Client: My target is a bacterial penicillinase repressor, possibly just one domain of it, and my binder is a nanobody.

Target sequence: MAFNLRFRFSPTKDGLVKVLGPLETEIMQILWQEGSSTVKKVHRKLAQQRDIAYTTVMTTMSRLADKGVLNRERDGLAYVYTPVISEDEFVNLVVRQVLDGLLDDYSDTAISYMVDYLAKNNPAELRRLQREISQRLNGTK

Starting nanobody: QLQLVESGGGLVQAGGSMRLSCAASRNIRYSVAGWHRQAPGKQRELVAKIAARLLSYADSVKGRFTISRDNTKNTVYLQMNSLKVEDTAVYYCAATDLVTLALYWGQGTQVTVSS

Predicted structure:
């Protein structure tokens, strides 16, 4: 995995598909953009772009709610689904969990790779990191 | 694998309070964590969940129950106040790993509210 500054380990569609499946990603992006929605409305948006069954969308949204990624509330005859957390917070939580795991289990490797990458590709940023490390070790905040 | 162990259940009189604890075998600070309950003869229902700083509650417990998390202890809590007989159930801790979308359950703890 290359640490690309243009990519910045940001939540692109490609990055979200690695965590969520492709359909889950499309559904979550619609819900994050709209704030809340129903299976019918989500299906209508997806069906504008490709052939997809209503029951496939319904099952996927129900699974996301069962896993606590969506809230589901009855509003009349239909359920309204709302993301539990924003897209930014979802990505933040995923990135932090991955980084914590790498630093807990593979910290020497992860740190060494980051230093090597910055030395080759962005030496100015490596010098900035050195200054920040020195400040923290000297008790300056 | 993640293991979740509930504790703190038991018998309490109506109007009383009780705190449930859910100890996780590893860090769950970035997970969606929550409490569900299952009363006799009923389906398991969501009670409360916590994701990052966001809290969510079932209508039946709003204002009476509070979910919280202590990340230094890998523990999720459910503070239950003003307990009612209808709160009697087995309470289950749940956590969803957002990287894998795996959902994990504890084995449950019995809460019995007597009148």
């Amino acid at each position: 995995m290359a640490f690309n500054l243009r990519f910045r380990f940001s939540p692109t569609k490609d990055g979200l598909v690695k965590v969520l499946g492709p359909l889950e990603t499309e559904i979550m992006q619609i819900l994050w953009q709209e704030g809340s929605s129903t299976v019918k409305k989500v299906h209508r948006k997806l069906a504008q772009q490709r052939d997809i069954a209503y029951t496939t969308v319904m099952t996927t949204m129900s699974r996301l709610a069962d896993k606590g990624v969506l809230n589901r509330e009855r509003d009349g005859l239909a359920y309204v689904y709302t993301p539990v957390i924003s897209e930014d917070e979802f990505v933040n939580l995923v990135v932090r969990q991955v980084l914590d795991g790498l630093l807990d289990d593979y910290s020497d490797t992860a740190i060494s790779y980051m230093v090597d990458y910055l030395a080759k590709n962005n030496p100015a940023e490596l010098r900035r990191l050195q200054r920040e490390i020195s400040q923290r070790l000297n008790g300056t905040k | 694998q993640l293991q979740l162990v509930e504790s703190g259940g038991g018998l309490v009189q109506a109007g009383g309070s009780m705190r449930l604890s859910c100890a996780a075998s590893r860090n769950i600070r970035y997970s969606v964590a929550g409490w569900h309950r299952q009363a006799p003869g009923k389906q398991r229902e969501l009670v409360a969940k916590i994701a990052a700083r966001l809290l969510s509650y079932a209508d039946s417990v709003k204002g009476r129950f509070t979910i919280s998390r202590d990340n230094t202890k890998n523990t999720v809590y459910l503070q239950m106040n003003s307990l009612k007989v209808e709160d009697t159930a087995v309470y289950y801790c749940a956590a969803t790993d957002l990287v894998t979308l795996a959902l994990y359950w504890g084995q449950g703890t019995q809460v019995t509210v007597s009148s």

What is the site like?

Consultant: It combines a largely hydrophobic helical surface, including target Phe90, Leu93 and Val94, with nearby Val84 and Ile85 and a stretch around Lys67 that offers backbone hydrogen bonds. All structures and outcomes here are computed predictions rather than measurements. Numbering runs sequentially along each chain, without an antibody scheme.

Client: Take the start as the reference, meaning the best design so far. In CDR2, Ala51 grazes target Val84 and Ile85. Hypothetically, would A51G make binding worse or better?

Consultant: Far worse, by prediction. The mutant has no reliable placement on the target. Glycine probably gives up what little packing the methyl group provides and loosens the loop.

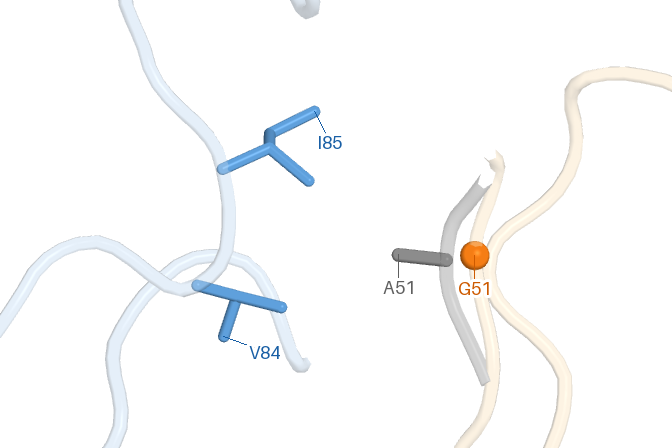
A51G overlaid on the reference pose near target Val84 and Ile85, with the old side chain gray, the new orange and target residues blue. Dashes in these pictures mark polar contacts in a single prediction; the text goes by what most predictions agree on, which may be fewer bonds.

Client: Is there any binding benefit from A51L, at that same lightly touching alanine?

Consultant: Yes, a large predicted benefit, and this becomes the reference. Leu51 rests against target Val84 and Ile85, apparently filling hydrophobic space that alanine leaves empty. Binder Lys49 trades its Val84 contact for a hydrogen bond to the target's Gly68 backbone, while binder Ala52 loses touch with Glu89 and Leu93.

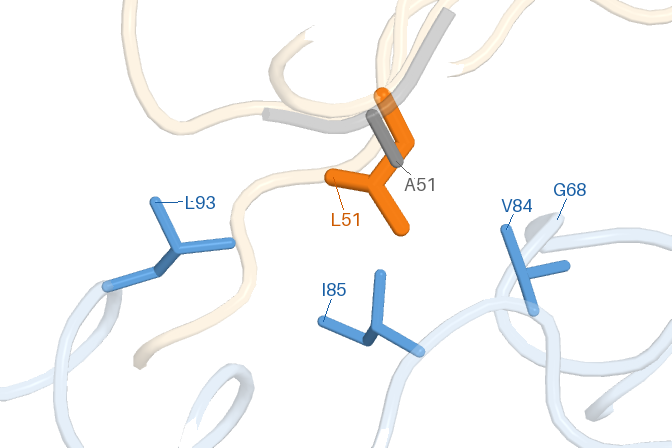
A51L with target Gly68, Val84, Ile85 and Leu93.

Client: Ser56 in CDR2 just reaches target Asn71. Would S56K be a gain or a loss?

Consultant: A predicted loss, so serine stays. Lysine lies against target Asn71 and forms a salt bridge with Glu73, which leaves the result unexplained. Perhaps restraining and desolvating a long, charged side chain costs more than the bridge returns.

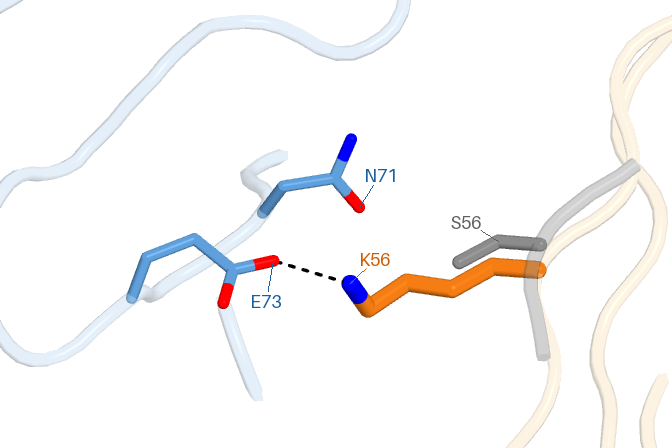
S56K with target Asn71 and Glu73.

Client: Asp97 in CDR3 hydrogen-bonds to target Gln97. Would D97S make binding worse or better?

Consultant: Neither, as modelled, and the reference stands. Serine keeps that bond, suggesting the charge is dispensable. Elsewhere, binder Leu51 picks up target Leu93, and binder Tyr30 loses its hydrogen bond to Asp100.

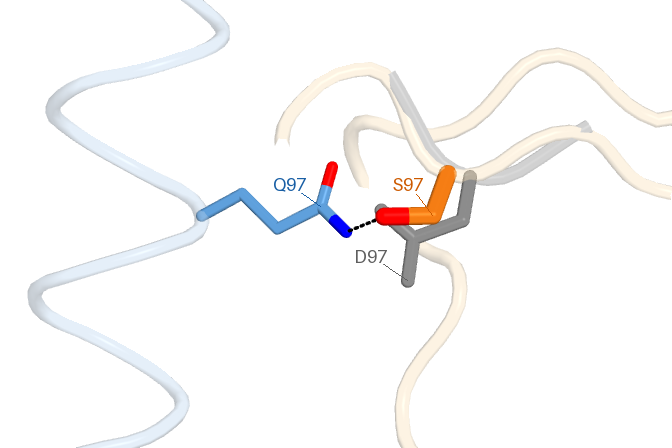
D97S with target Gln97.

Client: Ser31 in CDR1 brushes target Gln97. Any benefit from S31I?

Consultant: None. It's a severe predicted liability, with no convincing bound arrangement. A bulky, branched side chain may not fit here, or the loop may depend on serine for its shape.

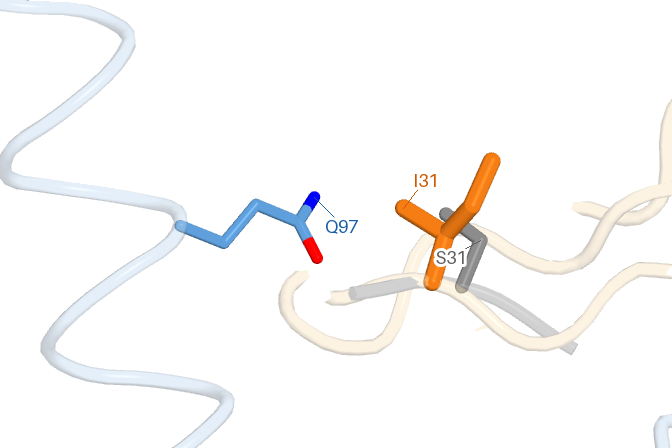
S31I with target Gln97.

Client: In the reference, Leu54 of CDR2 leans on target Val84. Is L54T a gain or a loss?

Consultant: A computed gain, and the reference now carries A51L+L54T. Threonine still meets target Val84. Binder Ala52 regains target Leu93, while binder Val99 loses Val94. A shorter side chain may let CDR2 settle more comfortably.

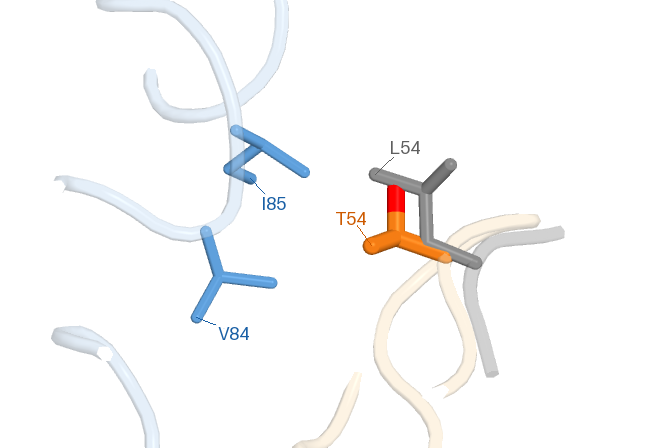
L54T with target Val84 and Ile85.

Client: Val99 in CDR3 sits against target Gln97. Would the nanobody bind worse or better with V99N?

Consultant: Much worse, the prediction says, and no dependable complex emerges. Target Val94 and Val98 lie nearby, so asparagine probably brings a polar amide into greasy surroundings that cannot replace its bonds to water.

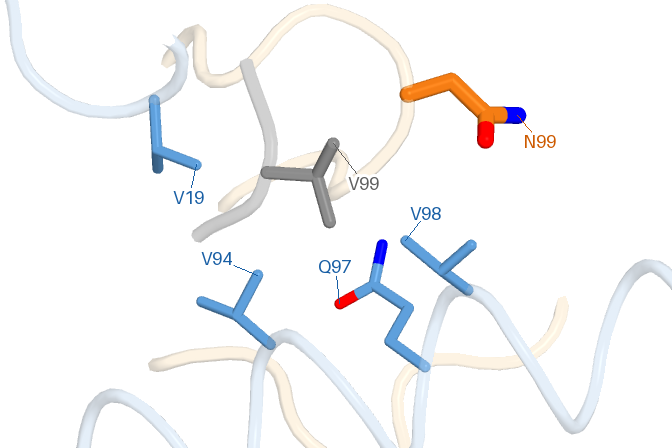
V99N overlaid on the reference pose, with target Val19, Val94, Gln97 and Val98.

Client: Leu101 in CDR3 contacts target Leu20, and its backbone hydrogen-bonds to Lys67. Does L101W bring any benefit?

Consultant: No predicted benefit, no harm, so it isn't carried forward. Tryptophan keeps the backbone bond and spreads across target Leu20, Leu64, Lys67, Val69 and Phe90, while binder Val99 recovers Val94. The cost of accommodating a large, rigid ring may cancel the extra packing.

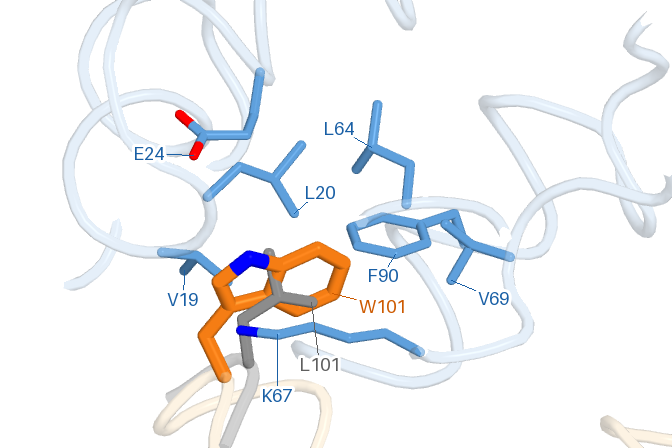
L101W with target Leu20, Leu64, Lys67, Val69 and Phe90.

Client: Val32 in CDR1 lies against target Gly68. Would V32Y be a gain or a loss?

Consultant: A heavy loss in the modelling, leaving the nanobody's position uncertain. Packing against glycine means approaching the target's backbone closely, which likely leaves no room for a tyrosine ring.

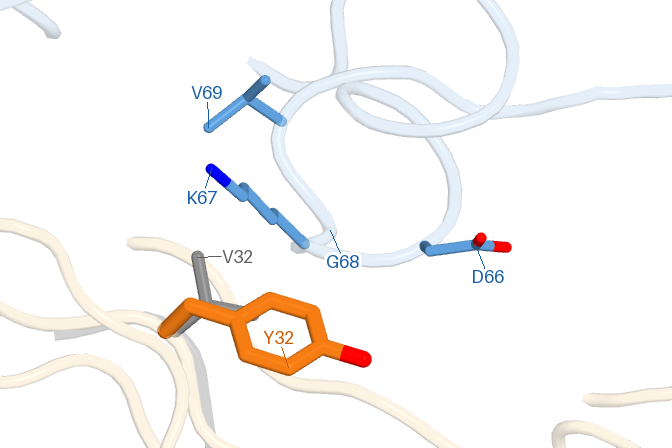
V32Y overlaid on the reference pose, with target Asp66, Lys67, Gly68 and Val69.

Client: Binder Leu51 now touches target Val84, Ile85 and Leu93. Would L51D make binding worse or better?

Consultant: Far worse, as computed, with no trustworthy fit. Aspartate would presumably bury a charge among hydrophobic side chains. Together with glycine, alanine and leucine, it suggests that this position rewards nonpolar bulk.

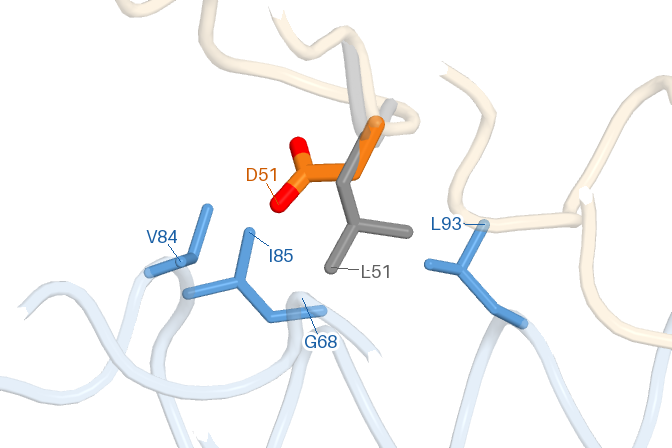
L51D overlaid on the reference pose, with target Gly68, Val84, Ile85 and Leu93.

Client: Back to binder Leu101, with its contact to target Leu20 and backbone bond to Lys67. Any benefit from L101M?

Consultant: Yes, a predicted benefit, making A51L+L54T+L101M the reference. Methionine keeps the bond and nestles against target Leu20, Lys67 and Val69. Binder Val99 regains target Val94, and binder Leu103 eases off Lys67. Since tryptophan touches more without helping, methionine's advantage may be a flexible chain that follows the surface without strain.

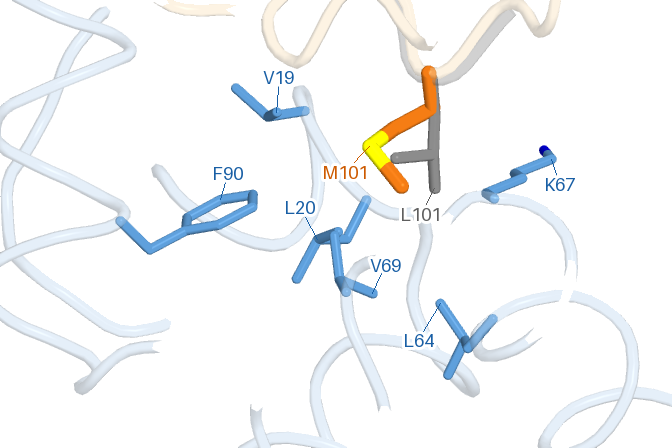
L101M with target Leu20, Leu64, Lys67, Val69 and Phe90.

Client: Arg29 in CDR1 only skims target Asp100 in this reference. Is R29E a gain or a loss?

Consultant: Neither one, by prediction, so arginine stays. Glutamate makes no lasting target contact. Although Arg29 forms a salt bridge with target Asp100 in the starting design, tolerance of a reversed charge suggests that the pairing matters little now.

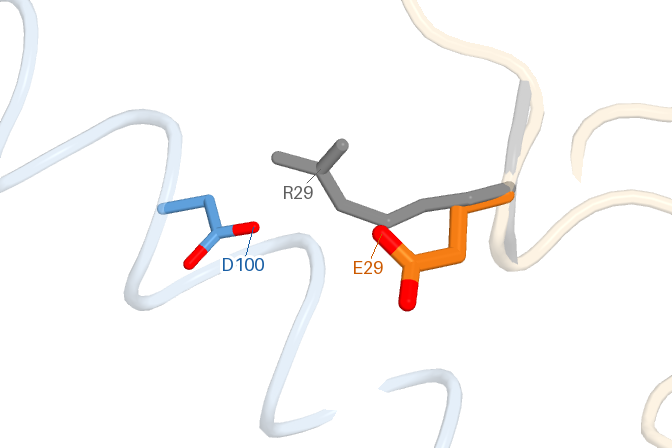
R29E with target Asp100.

Client: Leu98 in CDR3 presses against target Phe90 and Leu93. Would L98N leave binding worse or better?

Consultant: It's expected to be far worse, and the mutant finds no credible binding position. Asparagine is close to leucine in size, so the likely problem is polarity against this hydrophobic face of the helix.

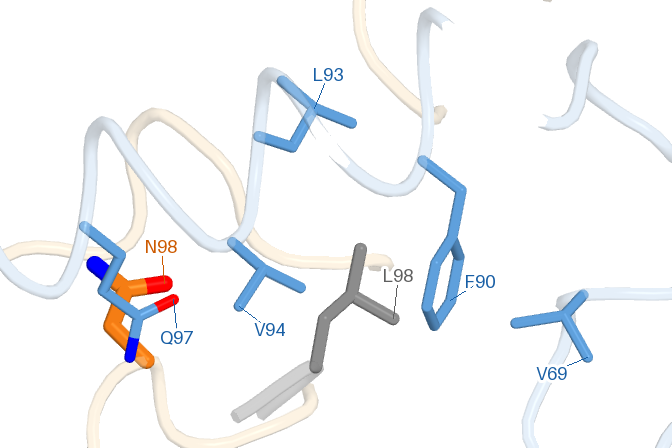
L98N overlaid on the reference pose, with target Val69, Phe90, Leu93, Val94 and Gln97.

Client: Tyr30 in CDR1 stretches along target Leu93, Arg96, Gln97 and Asp100, hydrogen-bonding to the last. Is there any benefit from Y30T?

Consultant: None. It's a predicted liability. Threonine still touches target Leu93, Arg96 and Gln97, and hydrogen-bonds to Gln97, but no longer reaches Asp100. The new bond apparently cannot make up for tyrosine's length and broad ring.

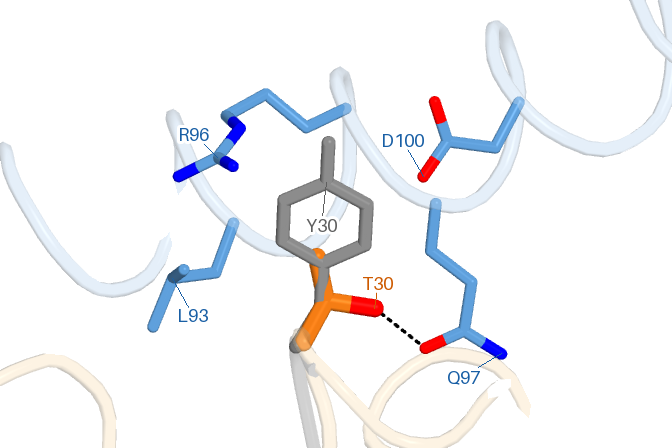
Y30T with target Leu93, Arg96, Gln97 and Asp100.

Client: Binder Thr54 contacts target Val84. Would T54V be a gain or a loss?

Consultant: Neither, as modelled, and threonine is kept. Valine makes the same contact with nearly the same shape. That suggests threonine's edge over leucine comes from its compact, beta-branched form rather than its hydroxyl.

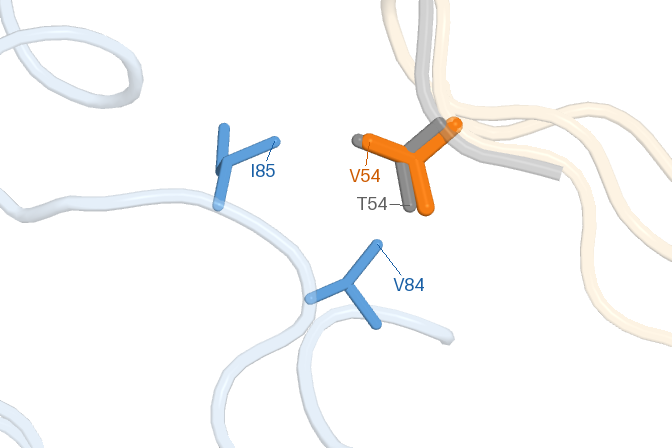
T54V with target Val84 and Ile85.

Client: Leu103 in CDR3 has only glancing contact with target Asp66 and Lys67. Would L103M make binding worse or better?

Consultant: Neither better nor worse in the prediction, so the reference holds. Methionine makes fuller contact with both residues, but lying against charged, probably exposed side chains may earn little.

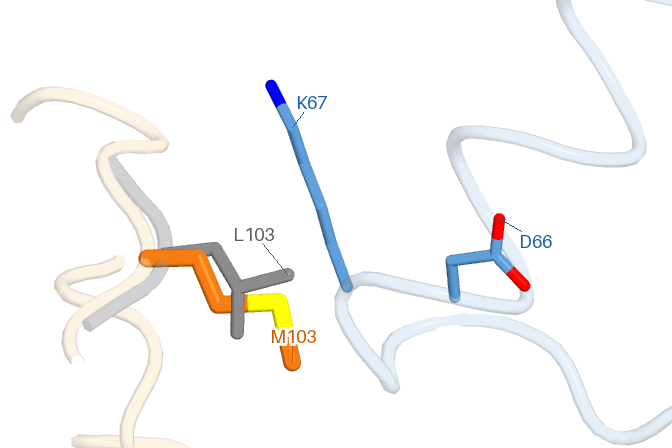
L103M with target Asp66 and Lys67.

Client: Thr96 in CDR3 rests on target Lys67 and hydrogen-bonds to its backbone. Any benefit from T96Y?

Consultant: None. It's a major computed liability, and no well-defined complex results. Tyrosine's hydroxyl sits much farther out, so it probably cannot reproduce the bond, and its ring may crowd the target's backbone.

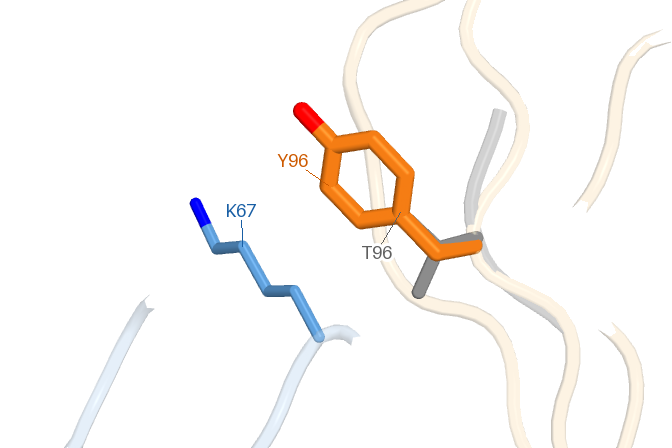
T96Y overlaid on the reference pose, with target Lys67.

Client: Which design comes out best overall?

Consultant: The one carrying A51L+L54T+L101M. It is predicted to bind far better than the start, with a confidently modelled interface, and A51L is the largest step along the way.

Its sequence: QLQLVESGGGLVQAGGSMRLSCAASRNIRYSVAGWHRQAPGKQRELVAKILARTLSYADSVKGRFTISRDNTKNTVYLQMNSLKVEDTAVYYCAATDLVTMALYWGQGTQVTVSS

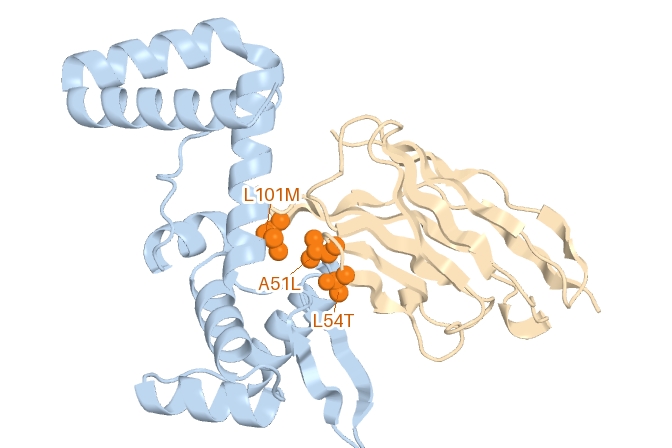
The whole final complex, with the target pale blue, the nanobody pale orange and the side chains of A51L+L54T+L101M as orange spheres.

Client: So what does this target want from a binder?

Consultant: The predictions favor well-fitted hydrophobic side chains: binder Leu51 against target Val84, Ile85 and Leu93, binder Leu98 and Val99 along the helix from target Phe90 to Val98, and a flexible Met101 against target Leu20, Lys67 and Val69. Binder position 54 suits compact threonine or valine, and position 30 favors tyrosine's reach to target Asp100. Binder Thr96 and the Met101 backbone hydrogen-bond to target Lys67. Binder Lys49 adds bonds around target Gly68 to Asn71, though no mutant tests it.

On the nanobody, the predictions argue against glycine or aspartate at 51, polar replacements such as asparagine at 98 and 99, bulky residues at 31, 32 and 96, and lysine at 56. Positions 29, 97 and 103 tolerate the changes tried. Extra contacts alone don't ensure better predicted binding, so match each side chain's size and polarity to the surface it faces.